The target is DNA gyrase subunit A from the Terrabacteria group.

Target sequence: MEVGTMAVMALVISENGFGKLVSIDEFREQKRGGGGVTGFKVTEDTGNVAVVVRVETGKSERVLVYTAQGRAILTPVDDISVRSRSAGGVKLINLAEGDKVVSAAF

Starting minibinder sequence: GFPKRSDVYALMLDLGKDGFLIARLNLVRESEEDEEPEAYIAIFFNNKPIVRRKASKKEVEEFMKIFEELEEGYDEDEVFEKALKFTEKILNQ

All structures here are predicted, and each outcome comes from comparing computed interfaces rather than from measurement.

## Variant 1: p.Glu59Asp

Binder Glu59 lies in helix 1 and has no stable contact with the target. The p.Glu59Asp mutation, which keeps the charge but shortens the side chain, is predicted to favor binding and enters the working design.

Asp59 does not engage the target either. New contacts appear near the binder's N terminus, where Lys4 and Ser6 hydrogen-bond to the backbone of target Gly47 and Arg5 rests against target Asp45. Any benefit is probably indirect, and the contacts do not show how it arises.

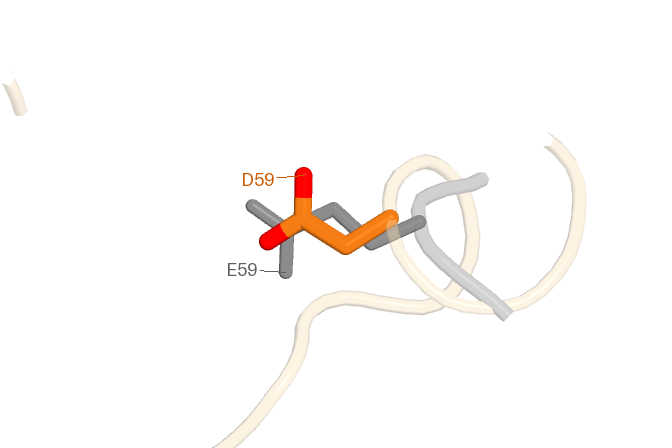
The p.Glu59Asp site, with the old side chain gray and the new one orange; target residues, blue in close-ups, are too distant to appear here. The close-ups each come from a single predicted structure, whose polar contacts are dashed; some don't hold up in repeat predictions, and the text doesn't count them.

## Variant 2: p.Leu13Glu

Leu13, in binder strand 1, lies against target Val37. With p.Leu13Glu, predicted binding gets far worse, and the working design keeps leucine.

The variant cannot be placed reliably on the target. A likely reason is that valine offers a carboxylate nothing to compensate for lost water, whereas leucine gives it a nonpolar partner.

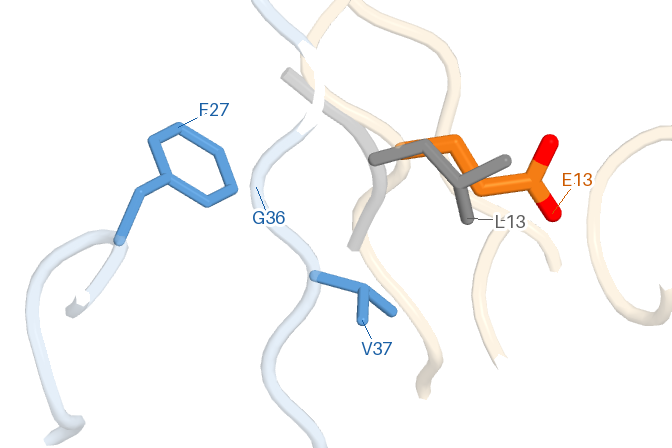
The p.Leu13Glu variant laid onto the working design's pose, with target Phe27, Gly36 and Val37.

## Variant 3: p.Met12His

Here p.Met12His is examined. Met12, in binder strand 1, contacts target Ile24, Phe27, Thr38, Phe40 and Arg54, and its backbone pairs with that of Thr38. Modelled binding is greatly diminished by the mutation, which is dropped.

No dependable binding mode emerges. Methionine's flexible, nonpolar chain probably conforms to this largely hydrophobic patch in a way that a rigid, polar ring cannot.

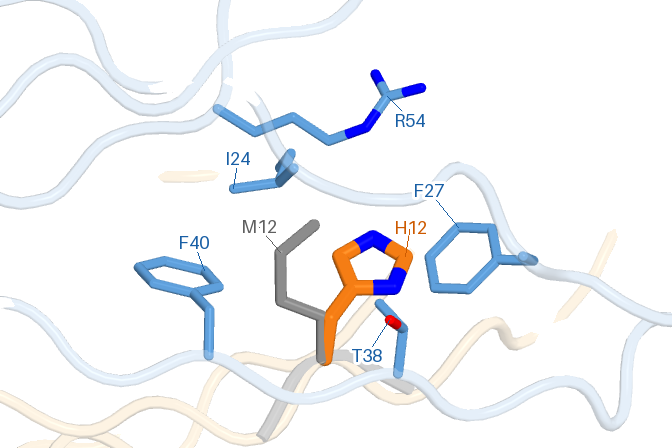
The p.Met12His variant overlaid on the earlier pose, among target Ile24, Phe27, Thr38, Phe40 and Arg54.

## Variant 4: p.Val8Trp

Val8, in binder strand 1, pairs through its backbone with target Val42 and touches target Val49. Against the target, the p.Val8Trp variant is predicted to perform far worse than the working design, so valine stays.

The placement of the binder becomes uncertain. The bulky indole may not fit the space that valine occupies without pushing the paired strands apart.

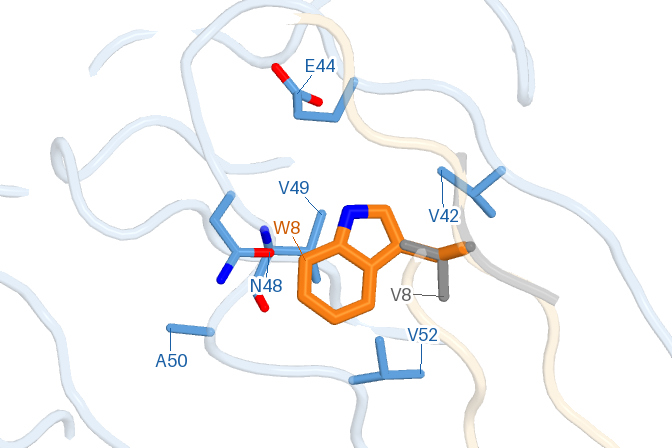
The p.Val8Trp variant superposed on the earlier pose, near target Val42, Glu44, Val49 and Val52.

## Variant 5: p.Phe20His

Phe20, in binder strand 2, sits against target Phe27 and Arg54. Within this binding region, p.Phe20His strongly disfavors predicted binding and is not kept.

The modelled complex is too uncertain for contacts to be assigned. Histidine retains a ring but is smaller and more polar, which suggests that the site benefits from phenylalanine's broad hydrophobic face.

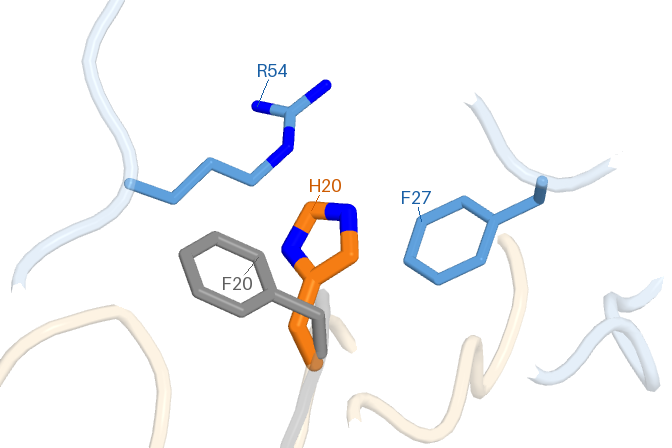
The p.Phe20His variant placed on the earlier pose, beside target Phe27 and Arg54.

## Variant 6: p.Asp14Gln

Asp14, in binder strand 1, touches target Phe27 and Gly36 and forms backbone hydrogen bonds with target Gly35 and Gly36. When it comes to p.Asp14Gln, computed binding gets much worse, and aspartate is retained.

No reliable arrangement is found. Glutamine could in principle make the same backbone bonds, so its extra length or missing charge is the more likely cause.

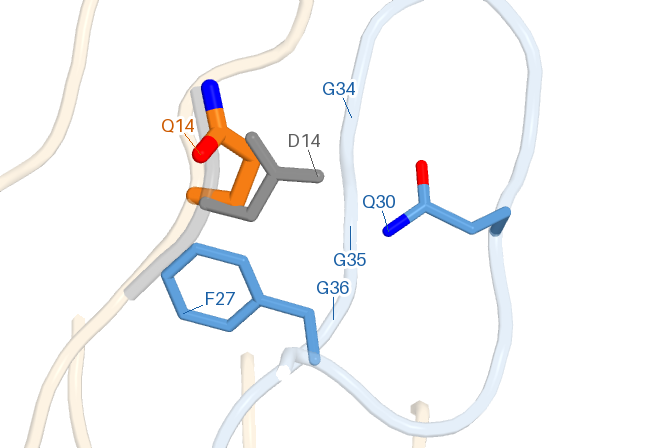
The p.Asp14Gln variant laid onto the earlier pose, with target Phe27, Gln30 and Gly34 to Gly36.

## Variant 7: p.Arg24Ala

This variant examines p.Arg24Ala in binder strand 2, where arginine leans on target Val52. Predicted binding is enhanced, and the mutation joins p.Glu59Asp in the working design.

Alanine still reaches target Val52. Binder Ile22 now meets target Val53 and Arg54, and binder Phe44 also meets Val53. Binder Pro3, Arg5 and Glu76 lose their respective contacts with target Thr46, Asp45 and Val37. Removing a long, charged side chain plausibly lets the binder's sheet settle closer to this valine-rich target strand.

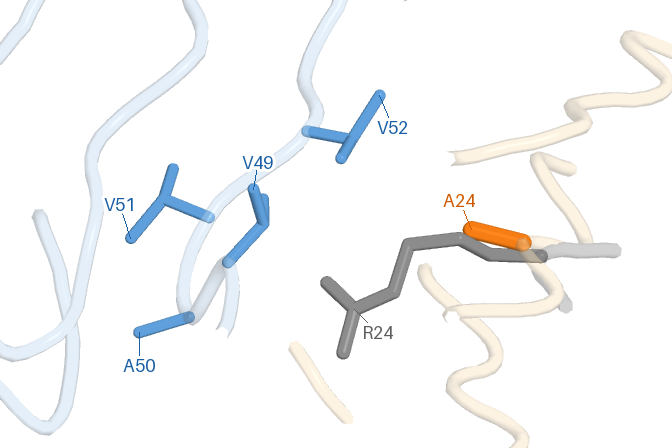
The p.Arg24Ala site facing target Val49, Ala50, Val51 and Val52.

## Variant 8: p.Val79Ile

Val79, in binder helix 2, only grazes target Val37. In the predictions, the p.Val79Ile variant performs about on par with the working design, and it is not adopted.

Isoleucine, larger by a methylene group, makes fuller contact with target Val37. The gain may count for little because other binder side chains, including Leu13 and Leu70, already cover that valine.

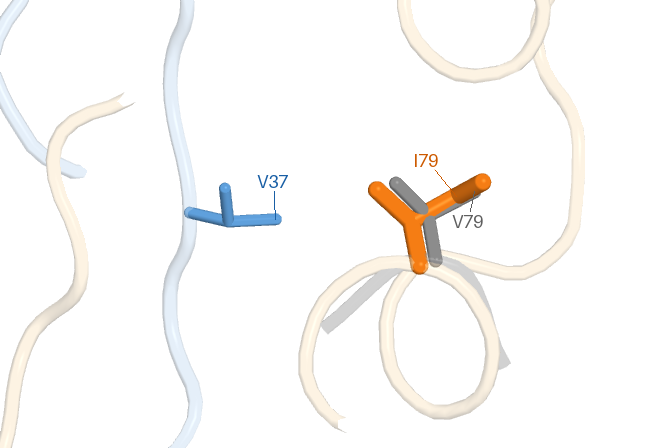
The p.Val79Ile site next to target Val37.

## Variant 9: p.Leu13His

The p.Leu13His mutation puts an imidazole in binder strand 1, where leucine contacts target Val37. It is predicted to disfavor binding heavily and is set aside.

His13 only brushes target Gly36 and Val37. Binder Asp14 and Phe44 no longer rest against target Gly36 and Val53, respectively, and binder Asn26 loses its hydrogen bond to target Asn48. Like glutamate, histidine seems unable to reproduce leucine's close nonpolar fit.

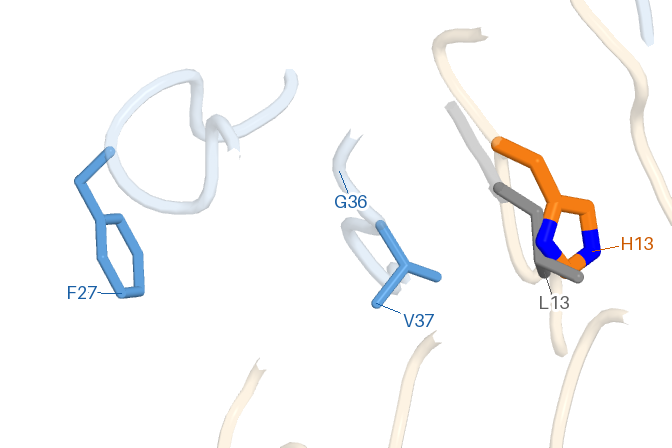
The p.Leu13His site with target Phe27, Gly36 and Val37.

## Variant 10: p.Ile50Val

Ile50, in binder strand 4, makes no persistent contact with the target. With p.Ile50Val, expected binding stays roughly where it was, and the working design is unchanged.

Val50 also stays clear of the target. A small, conservative trim away from the interface presumably leaves the binding surface intact.

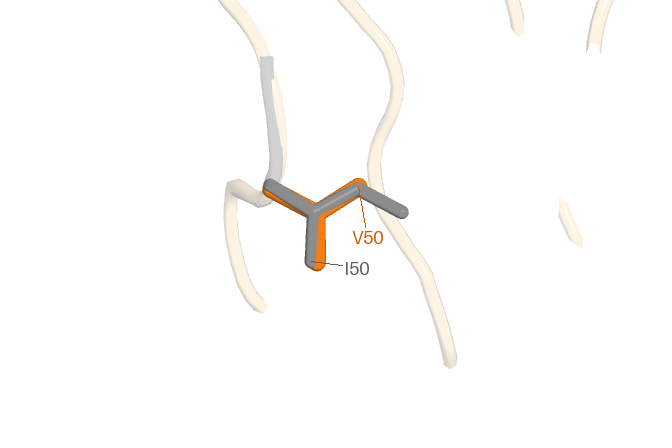
The p.Ile50Val site, with no target residue near enough to draw.

## Variant 11: p.Asp7Pro

Here p.Asp7Pro is examined in binder strand 1, where aspartate lies against target Lys41 and hydrogen-bonds to target Thr43. Computed binding is sharply diminished, and the mutation is discarded.

The binder shifts, leaving Pro7 in faint contact with target Val42. Binder Lys4 and Ser6 lose their backbone bonds to target Gly47 and Glu44, and binder Arg5 leaves target Thr43, although binder Met12 picks up target Val12, Gly39 and Val52. Proline lacks an amide hydrogen and restricts the backbone, so it probably disrupts the strand pairing around it.

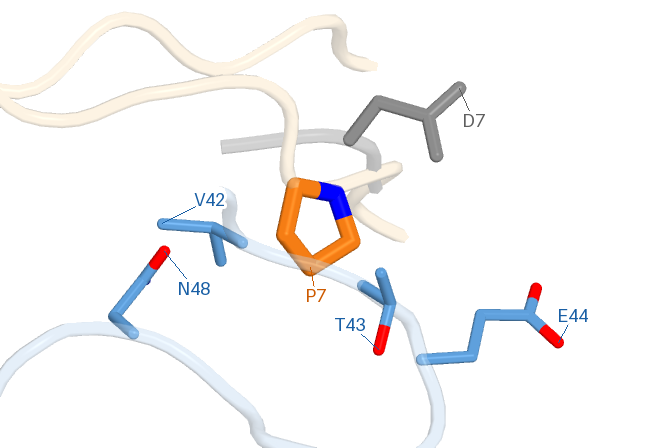
The p.Asp7Pro site, with the old binder laid onto the new pose near target Val42, Thr43, Glu44 and Asn48.

## Variant 12: p.Leu13Thr

The p.Leu13Thr mutation shortens the binder strand 1 side chain that meets target Val37. Against the target, this variant is predicted to perform worse than the working design and is not carried forward.

Thr13 still touches target Val37, but binder Ile22 loses target Arg54, and the salt bridge from binder Asp77 to target Lys31 disappears. Threonine suits strands and may preserve part of the nonpolar contact, which could explain why it costs less than glutamate or histidine.

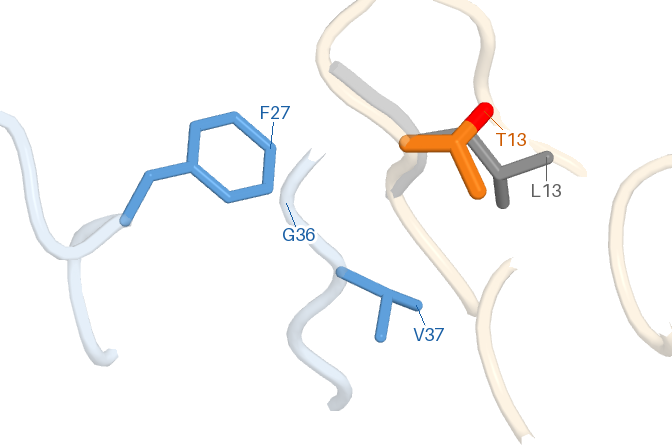
The p.Leu13Thr site beside target Phe27, Gly36 and Val37.

## Variant 13: p.Arg52Ala

Arg52, in binder strand 4, hydrogen-bonds to the backbones of target Ala50 and Val102 and also rests on Ala50. At this part of the interface, p.Arg52Ala disfavors modelled binding, so arginine remains.

Ala52 has no lasting target contact, and target Arg54 gains contact with binder Asn47 while losing binder Ile22. The decline likely reflects the missing hydrogen bonds, which a methyl group cannot supply.

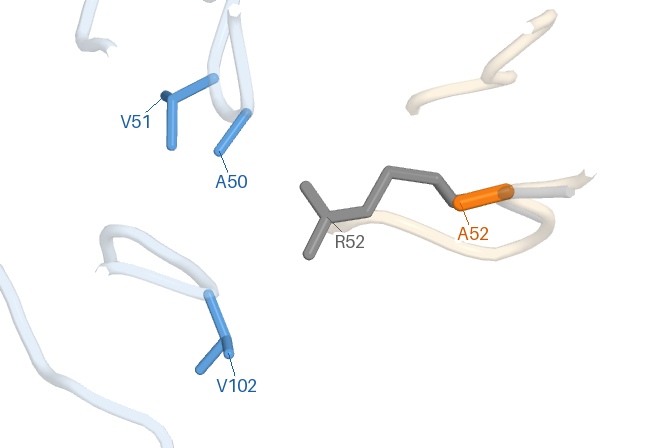
The p.Arg52Ala site with target Ala50, Val51 and Val102.

## Variant 14: p.Met12Phe

In the working design, Met12 of strand 1 contacts target Ile24, Phe27, Thr38 and Arg54. When it comes to p.Met12Phe, predicted binding gets worse, and methionine is kept.

Phe12 preserves the backbone bond to target Thr38 and still meets Phe27 and Arg54, but no longer nestles against Ile24 or Thr38. Binder Asn47 gains contact with target Arg54, while binder Asp77 loses its salt bridge to target Lys31. A nonpolar ring appears less costly than histidine, yet too rigid to fill the patch as methionine does.

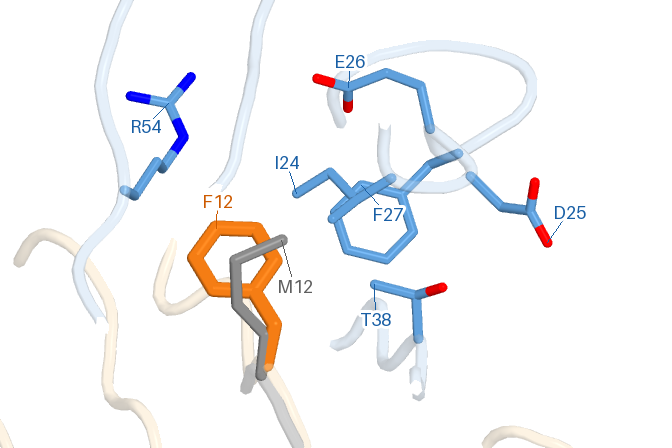
The p.Met12Phe site among target Ile24, Phe27, Thr38 and Arg54.

## Variant 15: p.Leu13Phe

This variant examines p.Leu13Phe, which sets an aromatic ring in binder strand 1 where leucine touches target Val37. Expected binding is greatly diminished, and the mutation is left out.

Phe13 still contacts target Val37, so the contacts alone do not explain the drop. Taken with the other substitutions here, the result suggests that leucine's size and shape matter as well as its hydrophobicity.

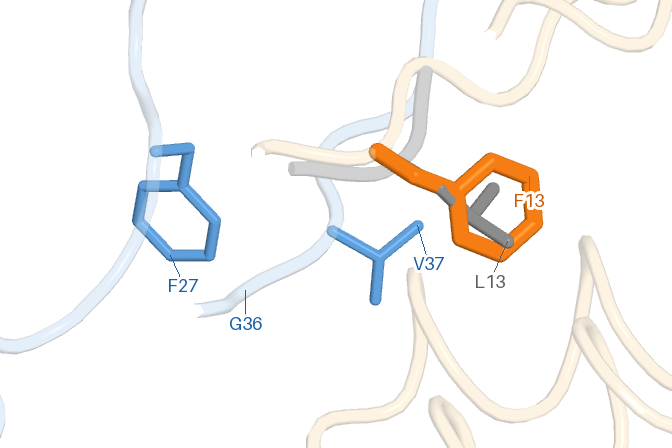
The p.Leu13Phe site near target Phe27, Gly36 and Val37.

## Variant 16: p.Phe67Leu

Phe67, in binder helix 1, covers target Gly39 and Phe40. The p.Phe67Leu variant is computed to perform far worse than the working design, which keeps phenylalanine.

Leu67 reaches target Gly39 but not Phe40, and binder Arg52 no longer rests on target Ala50. Glycine leaves the target backbone exposed, and a flat ring probably spans that surface better than a smaller, branched side chain.

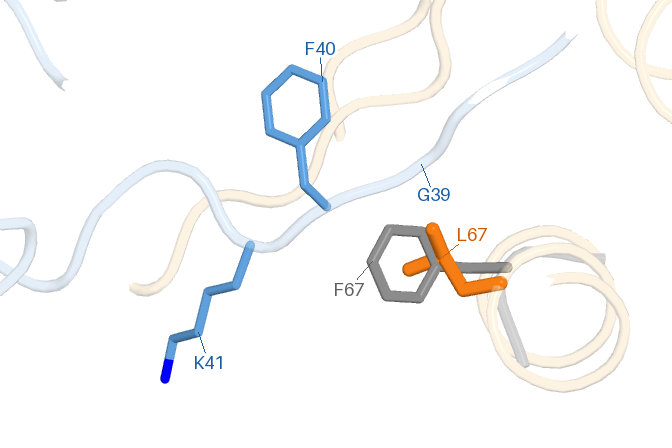
The p.Phe67Leu site with target Gly39, Phe40 and Lys41.

## Variant 17: p.Leu70Phe

Leu70, also in binder helix 1, fits against target Val37 and Thr38. Within this binding region, p.Leu70Phe is predicted to disfavor binding strongly and is not retained.

Phe70 finds no stable target contact. Binder Phe80 also loses target Val37, and binder Lys4 loses its backbone bond to target Gly47. The ring may be too bulky for the space, disturbing how the binder sits.

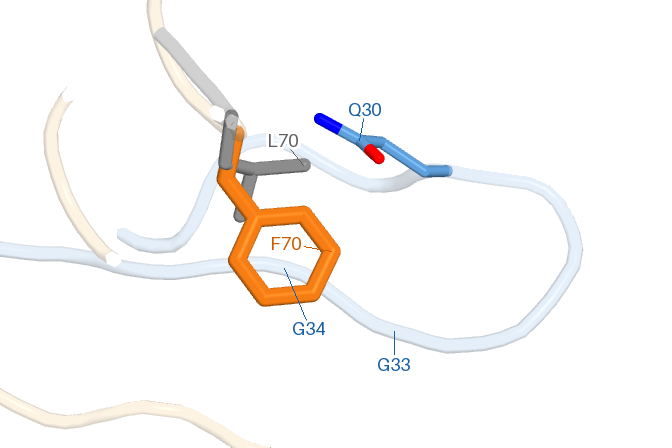
The p.Leu70Phe site, with the old binder laid onto the new pose near target Gln30, Gly33 and Gly34.

## The final design

The best design carries p.Glu59Asp + p.Arg24Ala. Its predicted binding is far better than that of the starting design, and its interface is modelled with confidence.

Final sequence: GFPKRSDVYALMLDLGKDGFLIAALNLVRESEEDEEPEAYIAIFFNNKPIVRRKASKKDVEEFMKIFEELEEGYDEDEVFEKALKFTEKILNQ

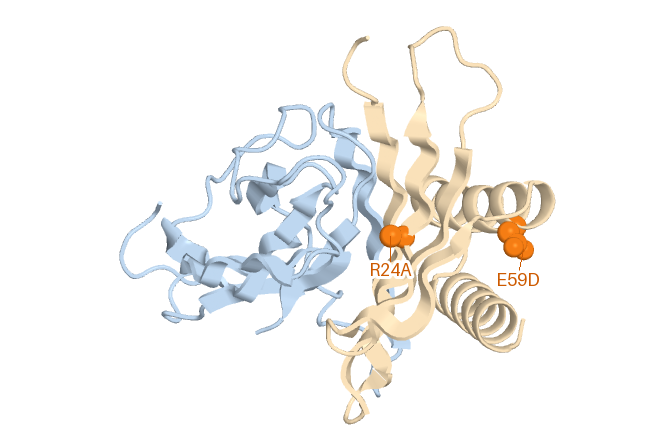
The final complex, with the target pale blue, the binder pale orange and the side chains from p.Glu59Asp + p.Arg24Ala as orange spheres.

## What the target favors

The predictions favor a binder whose first strand pairs, backbone to backbone, along the target stretch from Gly35 to Gly47. On that binder strand they prefer aspartate over proline at position 7, compact valine at 8, flexible methionine at 12, leucine at 13 against target Val37, and short, acidic aspartate at 14.

Around the strand, they favor nonpolar side chains of matched size: binder Phe20 by target Arg54, binder Phe67 over target Gly39 and Phe40, and binder Leu70 against target Val37 and Thr38. Alanine is preferred to arginine at binder position 24, facing target Val52, whereas arginine is preferred at binder position 52, where it bonds to the target backbone. Binder Asp59 is favored without touching the target, and the conservative changes at binder positions 50 and 79 make little difference.

The predictions argue against proline in the pairing strand, polar replacements at binder positions 12, 13 and 20, aromatic rings at 8, 12, 13 and 70, and smaller side chains in place of binder Arg52 or Phe67.